Designing a minibinder for a bacterial cyclic nucleotide-binding domain, one step at a time

The target was a cyclic nucleotide-binding domain protein from Bacteriovorax sp. Seq25_V, possibly one domain of a longer chain: MTFDIEDNTLHQLRERGEHITYTATSNLFYEGQIPVVAYLVISGNIHLTKNKKIKKTIGSGCLLGVKELLNNQPVNYSAVIMPGSDICFLSRSDFNEIIENEDDLSDKISQLLAI
The binder was a 66-residue minibinder, and it started as: NSMTAEEAAKIIEALIAEMGKKVTKETKKDVLKKLNDMLANVEITPEEQQELQELTDRLIEMIKSQ

The site on the target combined strand residues (Glu18, Ile20, Tyr22, Asn27, Leu28, Tyr39, Phe89), loop residues (Thr23, Tyr30, Gln33 to Val37, Asn72, Ser91) and helix residues (Arg92, Ser93, Asp94). It was greasy and aromatic in the middle, with charges near its edges. The binder met it with its second and third helices. In the starting model, binder Asn36 hydrogen-bonded to target Tyr22 and Tyr39, and binder Lys64 formed a salt bridge with target Asp94.

Nothing here was measured: the structures were computed, and every effect was judged from an interface score given by a structure prediction model. Each step was compared with the best design so far, the incumbent.

The first step combined Lys29→Gly, Asn36→Glu and Ala40→Arg, all on helix 2. Together they were predicted to be neutral, and the incumbent stayed. Position 29 had no lasting contact before or after. Glu36 kept a hydrogen bond to target Tyr22 but lost the one to Tyr39, while Arg40 gained one to the backbone of target Asn27. One polar contact probably offset the other.

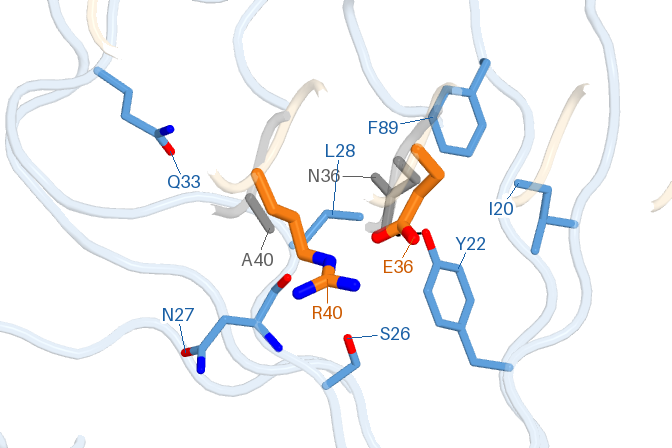
Close-up of Asn36→Glu and Ala40→Arg, old side chains in gray and new ones in orange, with target residues including Tyr22, Asn27 and Phe89 in blue. In every panel, a dashed line is a polar contact in that particular model; a bond that most other predictions lack is treated as absent in the text.

Next came Lys33→Ile on helix 2 and Ile44→Ala in the loop after it. Predicted affinity increased greatly, and both substitutions were carried forward. Lys33 had lain against target Ile20; Ile33 lay against target Tyr22, where a greasy side chain plausibly suits an aromatic ring better than a charged one. Position 44 touched nothing in either model. The binder also shifted, and Lys28 now formed a salt bridge with target Glu18, so the gain cannot be pinned on one residue.

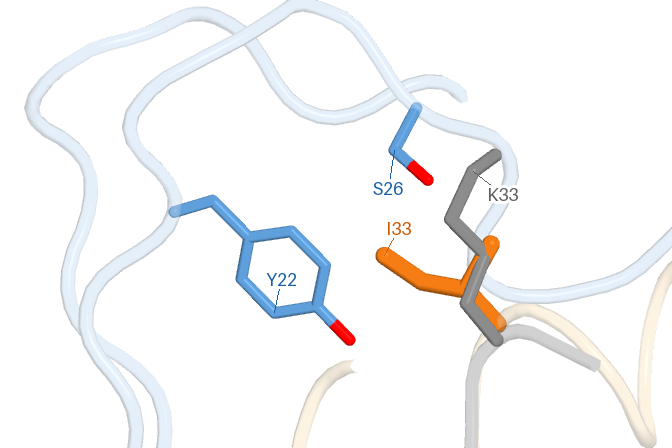
Close-up of Lys33→Ile, the old binder laid onto the new pose, with target Tyr22 and Ser26.

The following step paired Asn36→Phe with Glu61→Tyr on helix 3. The pair was predicted to be strongly deleterious, so the incumbent stayed. Asn36 had hydrogen-bonded to the backbone of target Leu28 and to Gln33 and Tyr39. Phe36 covered more greasy surface, including Val36, Val37 and Phe89, but its side chain cannot hydrogen-bond. Tyr61 also lost the bond Glu61 had made to target Ser91. Greasy contact apparently did not repay the lost polar ones.

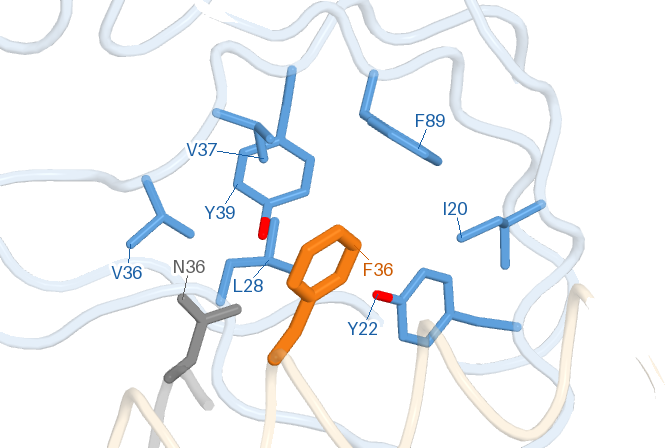
Close-up of Asn36→Phe with target residues including Leu28, Val37, Tyr39 and Phe89.

Then Lys29→Val, Leu32→Ala and Gln49→Asn were tried together. Computed binding went down, and none was kept. Lys29 had reached target Ile20, Tyr22 and Thr23, the last through a hydrogen bond; Val29 kept only Ile20. Leu32 had sat against target Val37 and Phe89, and Ala32 met neither. Gln49 had made only slight contact with Ile34. The shorter side chains probably left greasy surface uncovered.

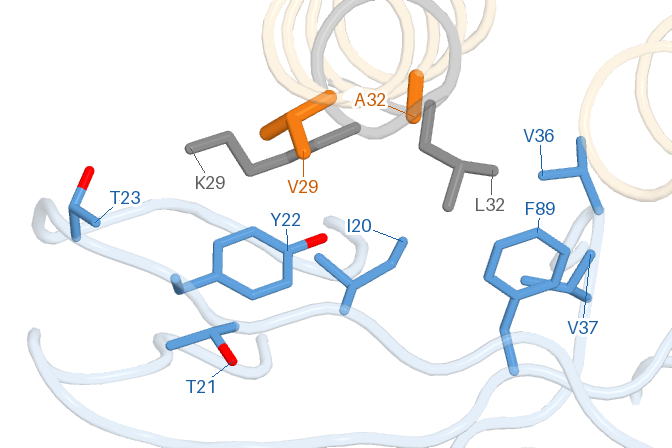
Close-up of Lys29→Val and Leu32→Ala with target residues including Ile20, Thr23, Val37 and Phe89.

Another step brought in Lys28→Arg, Ile33→Met, Gln50→Arg and Glu61→Gln. The set ranked much lower than the incumbent, which remained. Although arginine is also positive, Arg28 did not keep the salt bridge with target Glu18. Met33 moved from Tyr22 to Ile20, Arg50 found Asn72, and Gln61 lost the firm bond to Ser91. The binder shifted as well. The missing salt bridge may have contributed, but four changes arrived at once.

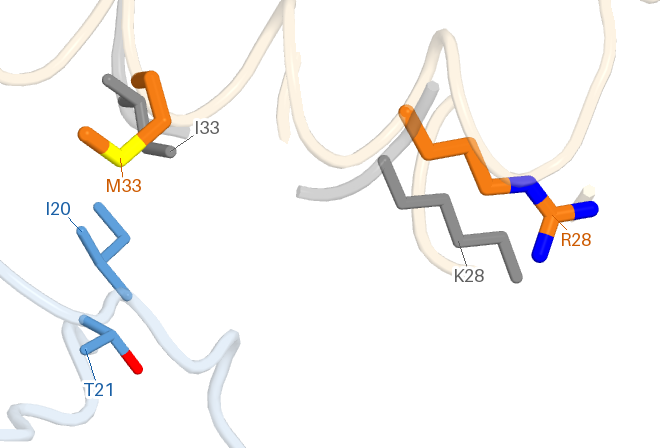
Close-up of Lys28→Arg and Ile33→Met, the old binder laid onto the new pose, with target Ile20 and Thr21.

Lys34→Arg, Leu39→Met and Gln53→Leu followed. Predicted affinity increased, and all three joined the incumbent. Position 34 touched nothing. Met39 settled against target Gln33, which Leu39 had only grazed. Gln53 had hydrogen-bonded to target Asn72 and Arg92; Leu53 gave that up to lie against Ile34 and Asn72, while neighboring Gln50 took up a bond to Asn72. Greasy Leu53 probably suited Ile34, though the three changes were not separated.

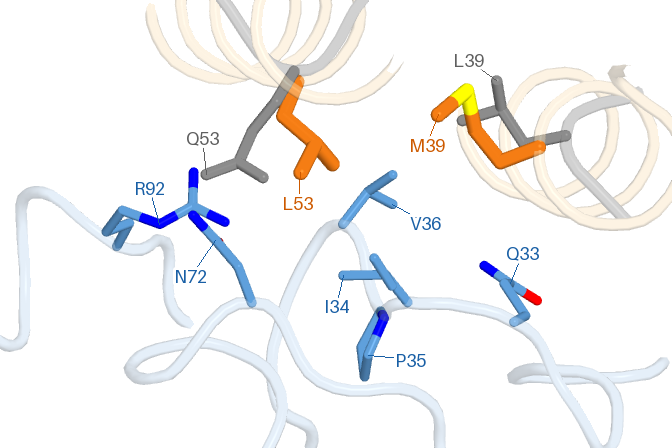
Close-up of Leu39→Met and Gln53→Leu with target residues including Gln33, Ile34, Asn72 and Arg92.

The next set was Leu32→Ile, Asn36→His, Met39→Asn and Leu53→His. It was predicted to be severely damaging, and the incumbent held. The new residues did find partners: His36 and Asn39 both bonded to target Tyr39, and His53 to the backbone of Pro35. But His36 gave up Asn36's bonds to Leu28 and Gln33, and in the shifted pose Lys29 left Ile20 and Tyr22. New polar contacts apparently did not make up for those lost.

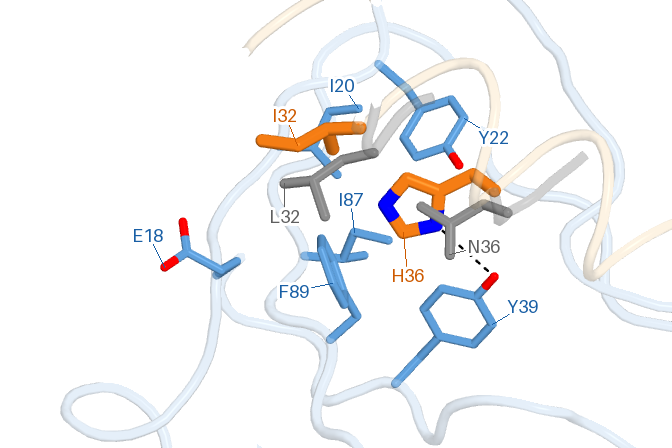
Close-up of Leu32→Ile and Asn36→His, the old binder laid onto the new pose, with target residues including Ile20, Tyr39 and Phe89.

Lys29→Tyr, Leu32→Pro, Gln50→Glu and Asp57→Ser came next. The combination ranked lower, and nothing was carried forward. Tyr29 gained a hydrogen bond to target Glu18, but Lys28 lost its salt bridge there. Pro32 kept Phe89 and lost Val37, Glu50 lost the bond to Asn72, and Ser57 replaced a salt bridge with Arg92 by a hydrogen bond. A likely factor was Pro32, since proline fits poorly within a helix.

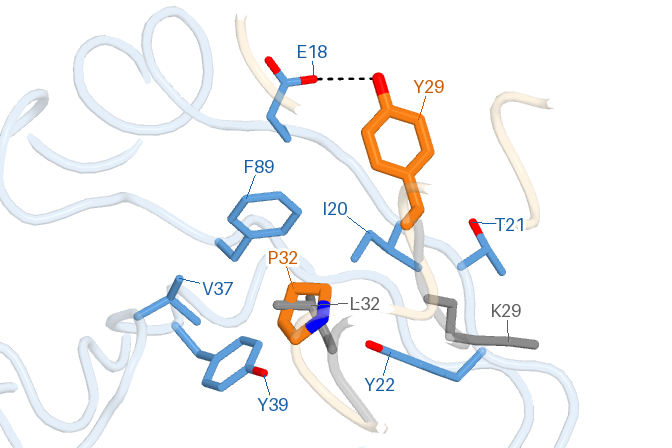
Close-up of Lys29→Tyr and Leu32→Pro with target residues including Glu18, Ile20, Val37 and Phe89.

Two loop substitutions, Met3→Pro and Val23→Pro, were then joined by Thr56→Ser on helix 3. The trio was predicted to be beneficial and entered the incumbent. Neither proline touched the target, and Ser56 only brushed Val36, where Thr56 had rested firmly. Elsewhere, Ile33 returned to Tyr22 and Met39 reached Val36. Proline can stiffen a loop, which may have helped, but the contacts do not settle it.

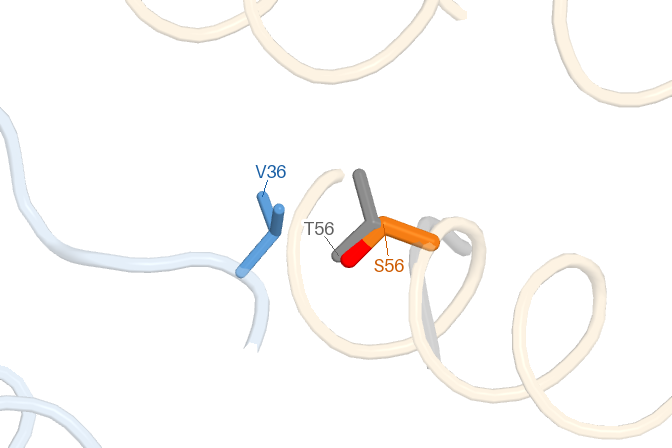
Close-up of Thr56→Ser with target Val36.

Thr4→Ser and Gln49→Met made up the next step. It was predicted to be neutral, and the incumbent was unchanged. Position 4 was away from the target, and Met49, like Gln49, made only slight contact with Ile34. With so little altered at the interface, a flat result was unsurprising.

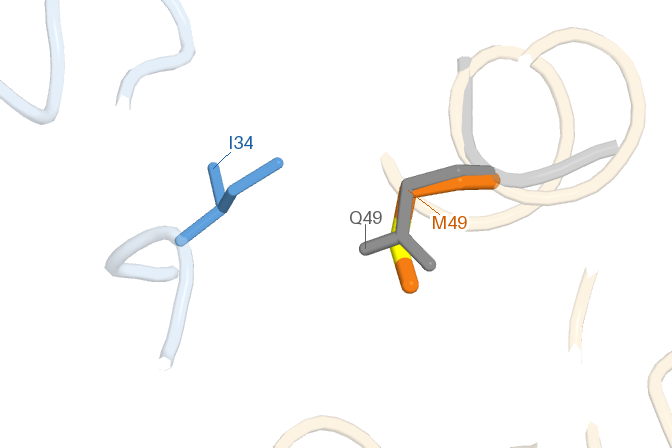
Close-up of Gln49→Met with target Ile34.

Leu32→Phe, Ala40→Ser and Asp57→Glu were then introduced. Computed binding went down sharply, leaving the incumbent in place. Phe32 touched more of the target than Leu32 had, adding Ile20 and Tyr39 to Val37 and Phe89. Ser40 bonded to Gln33, and Glu57 preserved the salt bridge with Arg92. The larger ring at position 32 may have crowded the site, though the contacts alone do not show it.

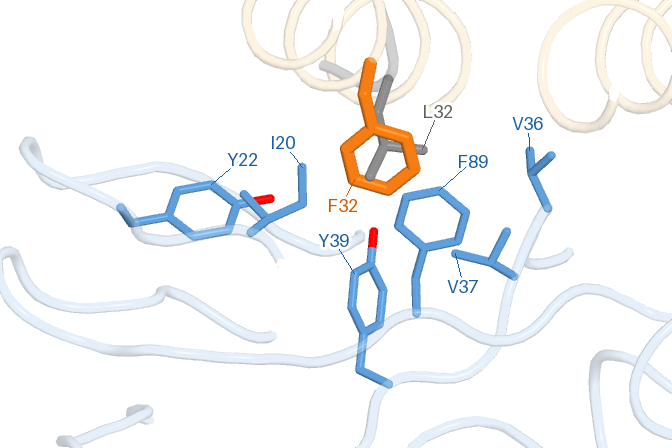
Close-up of Leu32→Phe with target residues including Ile20, Val37, Tyr39 and Phe89.

Position 32 changed again, with Leu32→Glu alongside Ser56→His. This pair was predicted to be highly deleterious and was dropped. Glu32 lay close to target Glu18, and two negative charges repel. It also left Val37 and Phe89, while His56 rested on Val36. The whole pose differed, so the fault may not lie with one residue.

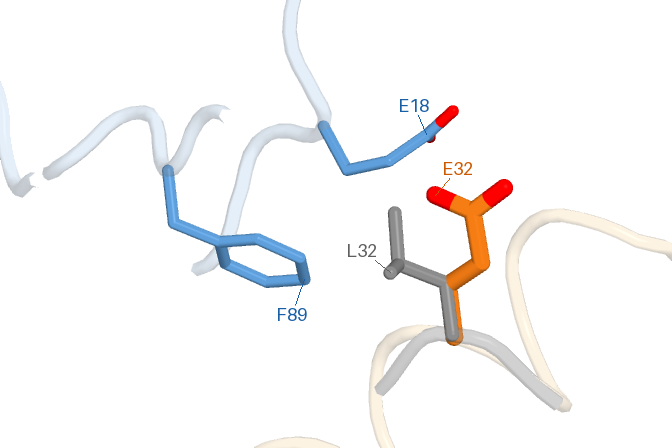
Close-up of Leu32→Glu, the old binder laid onto the new pose, with target Glu18 and Phe89.

Lys29→Arg, Leu53→Ile and Lys64→Ser were grouped next. They were predicted to be tolerated, with no real change in rank, and the incumbent stayed. Arg29 bonded to the backbone of target His19, and Ile53 kept Ile34 and added Val36. Ser64 lost the salt bridge with Asp94, but Lys28 swung from Glu18 to Asp94 in the shifted pose. That replacement charge pair may explain the balance.

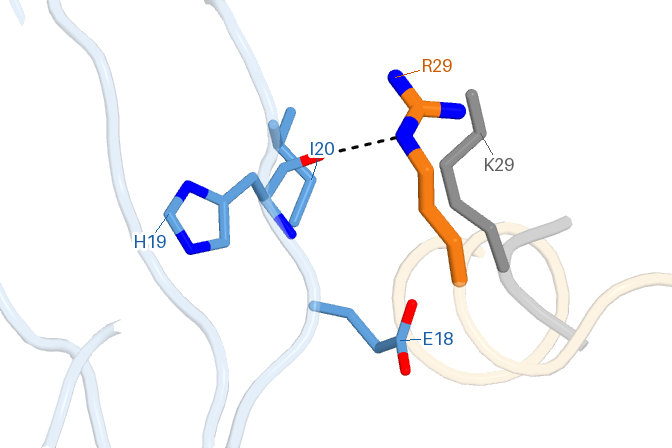
Close-up of Lys29→Arg, the old binder laid onto the new pose, with target Glu18, His19 and Ile20.

Lys10→Glu and Gly20→Leu, both on helix 1, followed. Predicted affinity stayed level, and neither was adopted. Both positions were clear of the target before and after. Lys28 and Leu32 lost some contact with Glu18 and Val37, without a visible effect on rank.

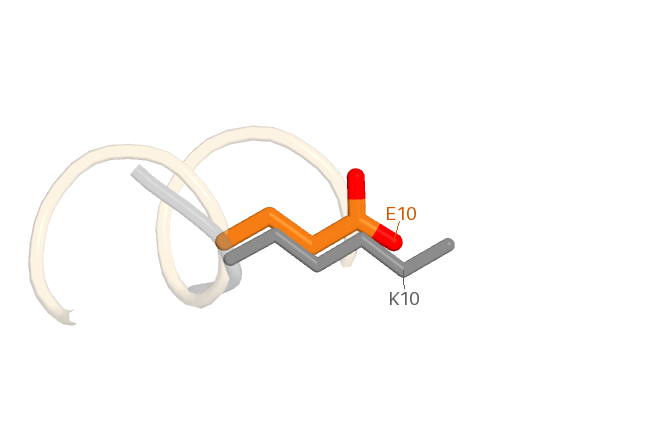
Close-up of Lys10→Glu, with no target residue close enough to be drawn.

Ile16→Met, Asp30→Asn, Gln49→Met and Met62→Leu came together. The set ranked higher, and all four were carried forward. Only Met49 came near the target, again with slight contact to Ile34. Asn36 regained a backbone hydrogen bond to Gln33 and Leu53 touched Asn72, but Lys29 lost Tyr22 and Leu32 lost Val37. These mixed contacts do not explain the gain.

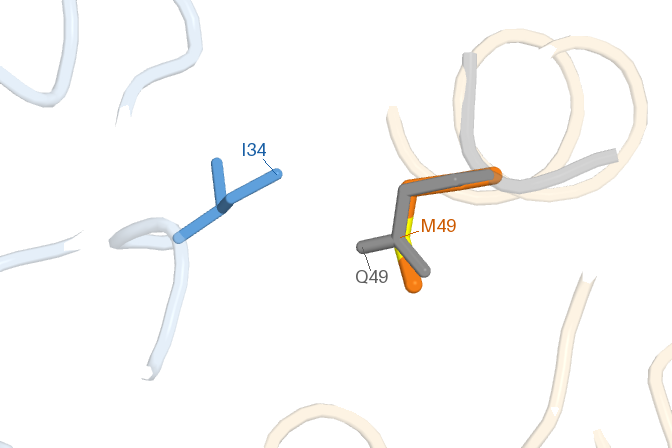
Close-up of Gln49→Met with target Ile34.

Pro3→Ile, Met19→Ile, Val42→Ala and Arg58→Glu were tried after that. Predicted affinity decreased, and the incumbent stood. None of the four positions touched the target in either model. Asn36 exchanged its bonds to the Asn27 backbone and, through its own backbone, to Gln33 for one to Tyr39. The contacts offer no clear reason for the drop.

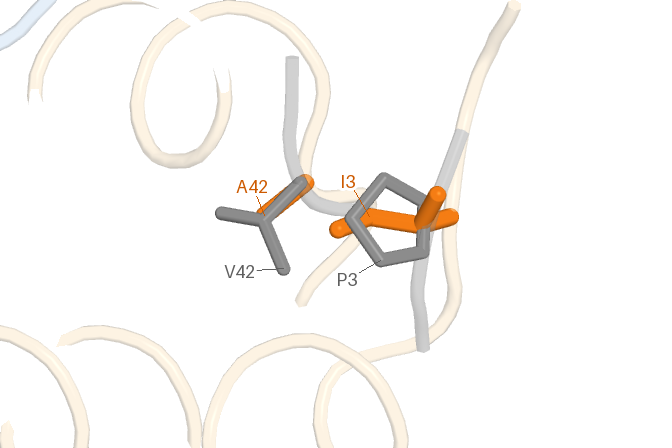
Close-up of Pro3→Ile and Val42→Ala, with no target residue close enough to be drawn.

That was the last step, so the best design was the one that had added Met16, Asn30, Met49 and Leu62. It was predicted to bind far better than the start: NSPTAEEAAKIIEALMAEMGKKPTKETKKNVLIRLNDMMANVEATPEEMQELLELSDRLIELIKSQ

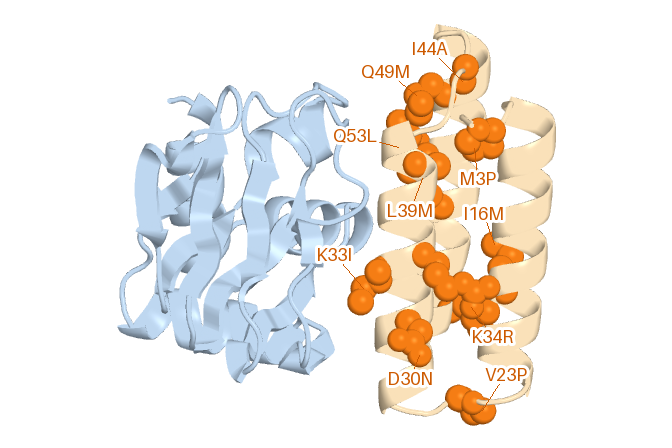
The whole final complex, target in pale blue and binder in pale orange, with side chains that differ from the start as orange spheres.

What, then, did the predictions favor against this target? In the middle of helix 2, they favored a greasy residue at 33, where isoleucine met Tyr22, and leucine at 32, against Ile20 and Phe89. Alanine, isoleucine, proline, phenylalanine and glutamate at 32 all appeared in lower-ranked sets, though never alone. Asparagine suited 36, where it bonded to Asn27, Leu28 and Gln33. Glutamate there was neutral in the early pose, but phenylalanine and histidine came with large losses.

At the edges, charge mattered more. Lys28 paired with Glu18, Asp57 with Arg92 and Lys64 with Asp94, while Glu61 bonded to Ser91. Glutamate at 57 kept its salt bridge even in a poor set, and serine at 64 was tolerated when Lys28 took over. Position 29 was forgiving: glycine and arginine were neutral in their sets, though valine and tyrosine arrived in worse ones. On helix 3, a greasy residue at 53 suited Ile34, with leucine and isoleucine ranking alike, and Gln50 bonded to Asn72.

The predictions advise against negative charge beside Glu18, and against trading the polar bonds at 36 for greasy bulk. They also leave a caution: some gains came from sets that barely met the target, and most substitutions were never tested singly.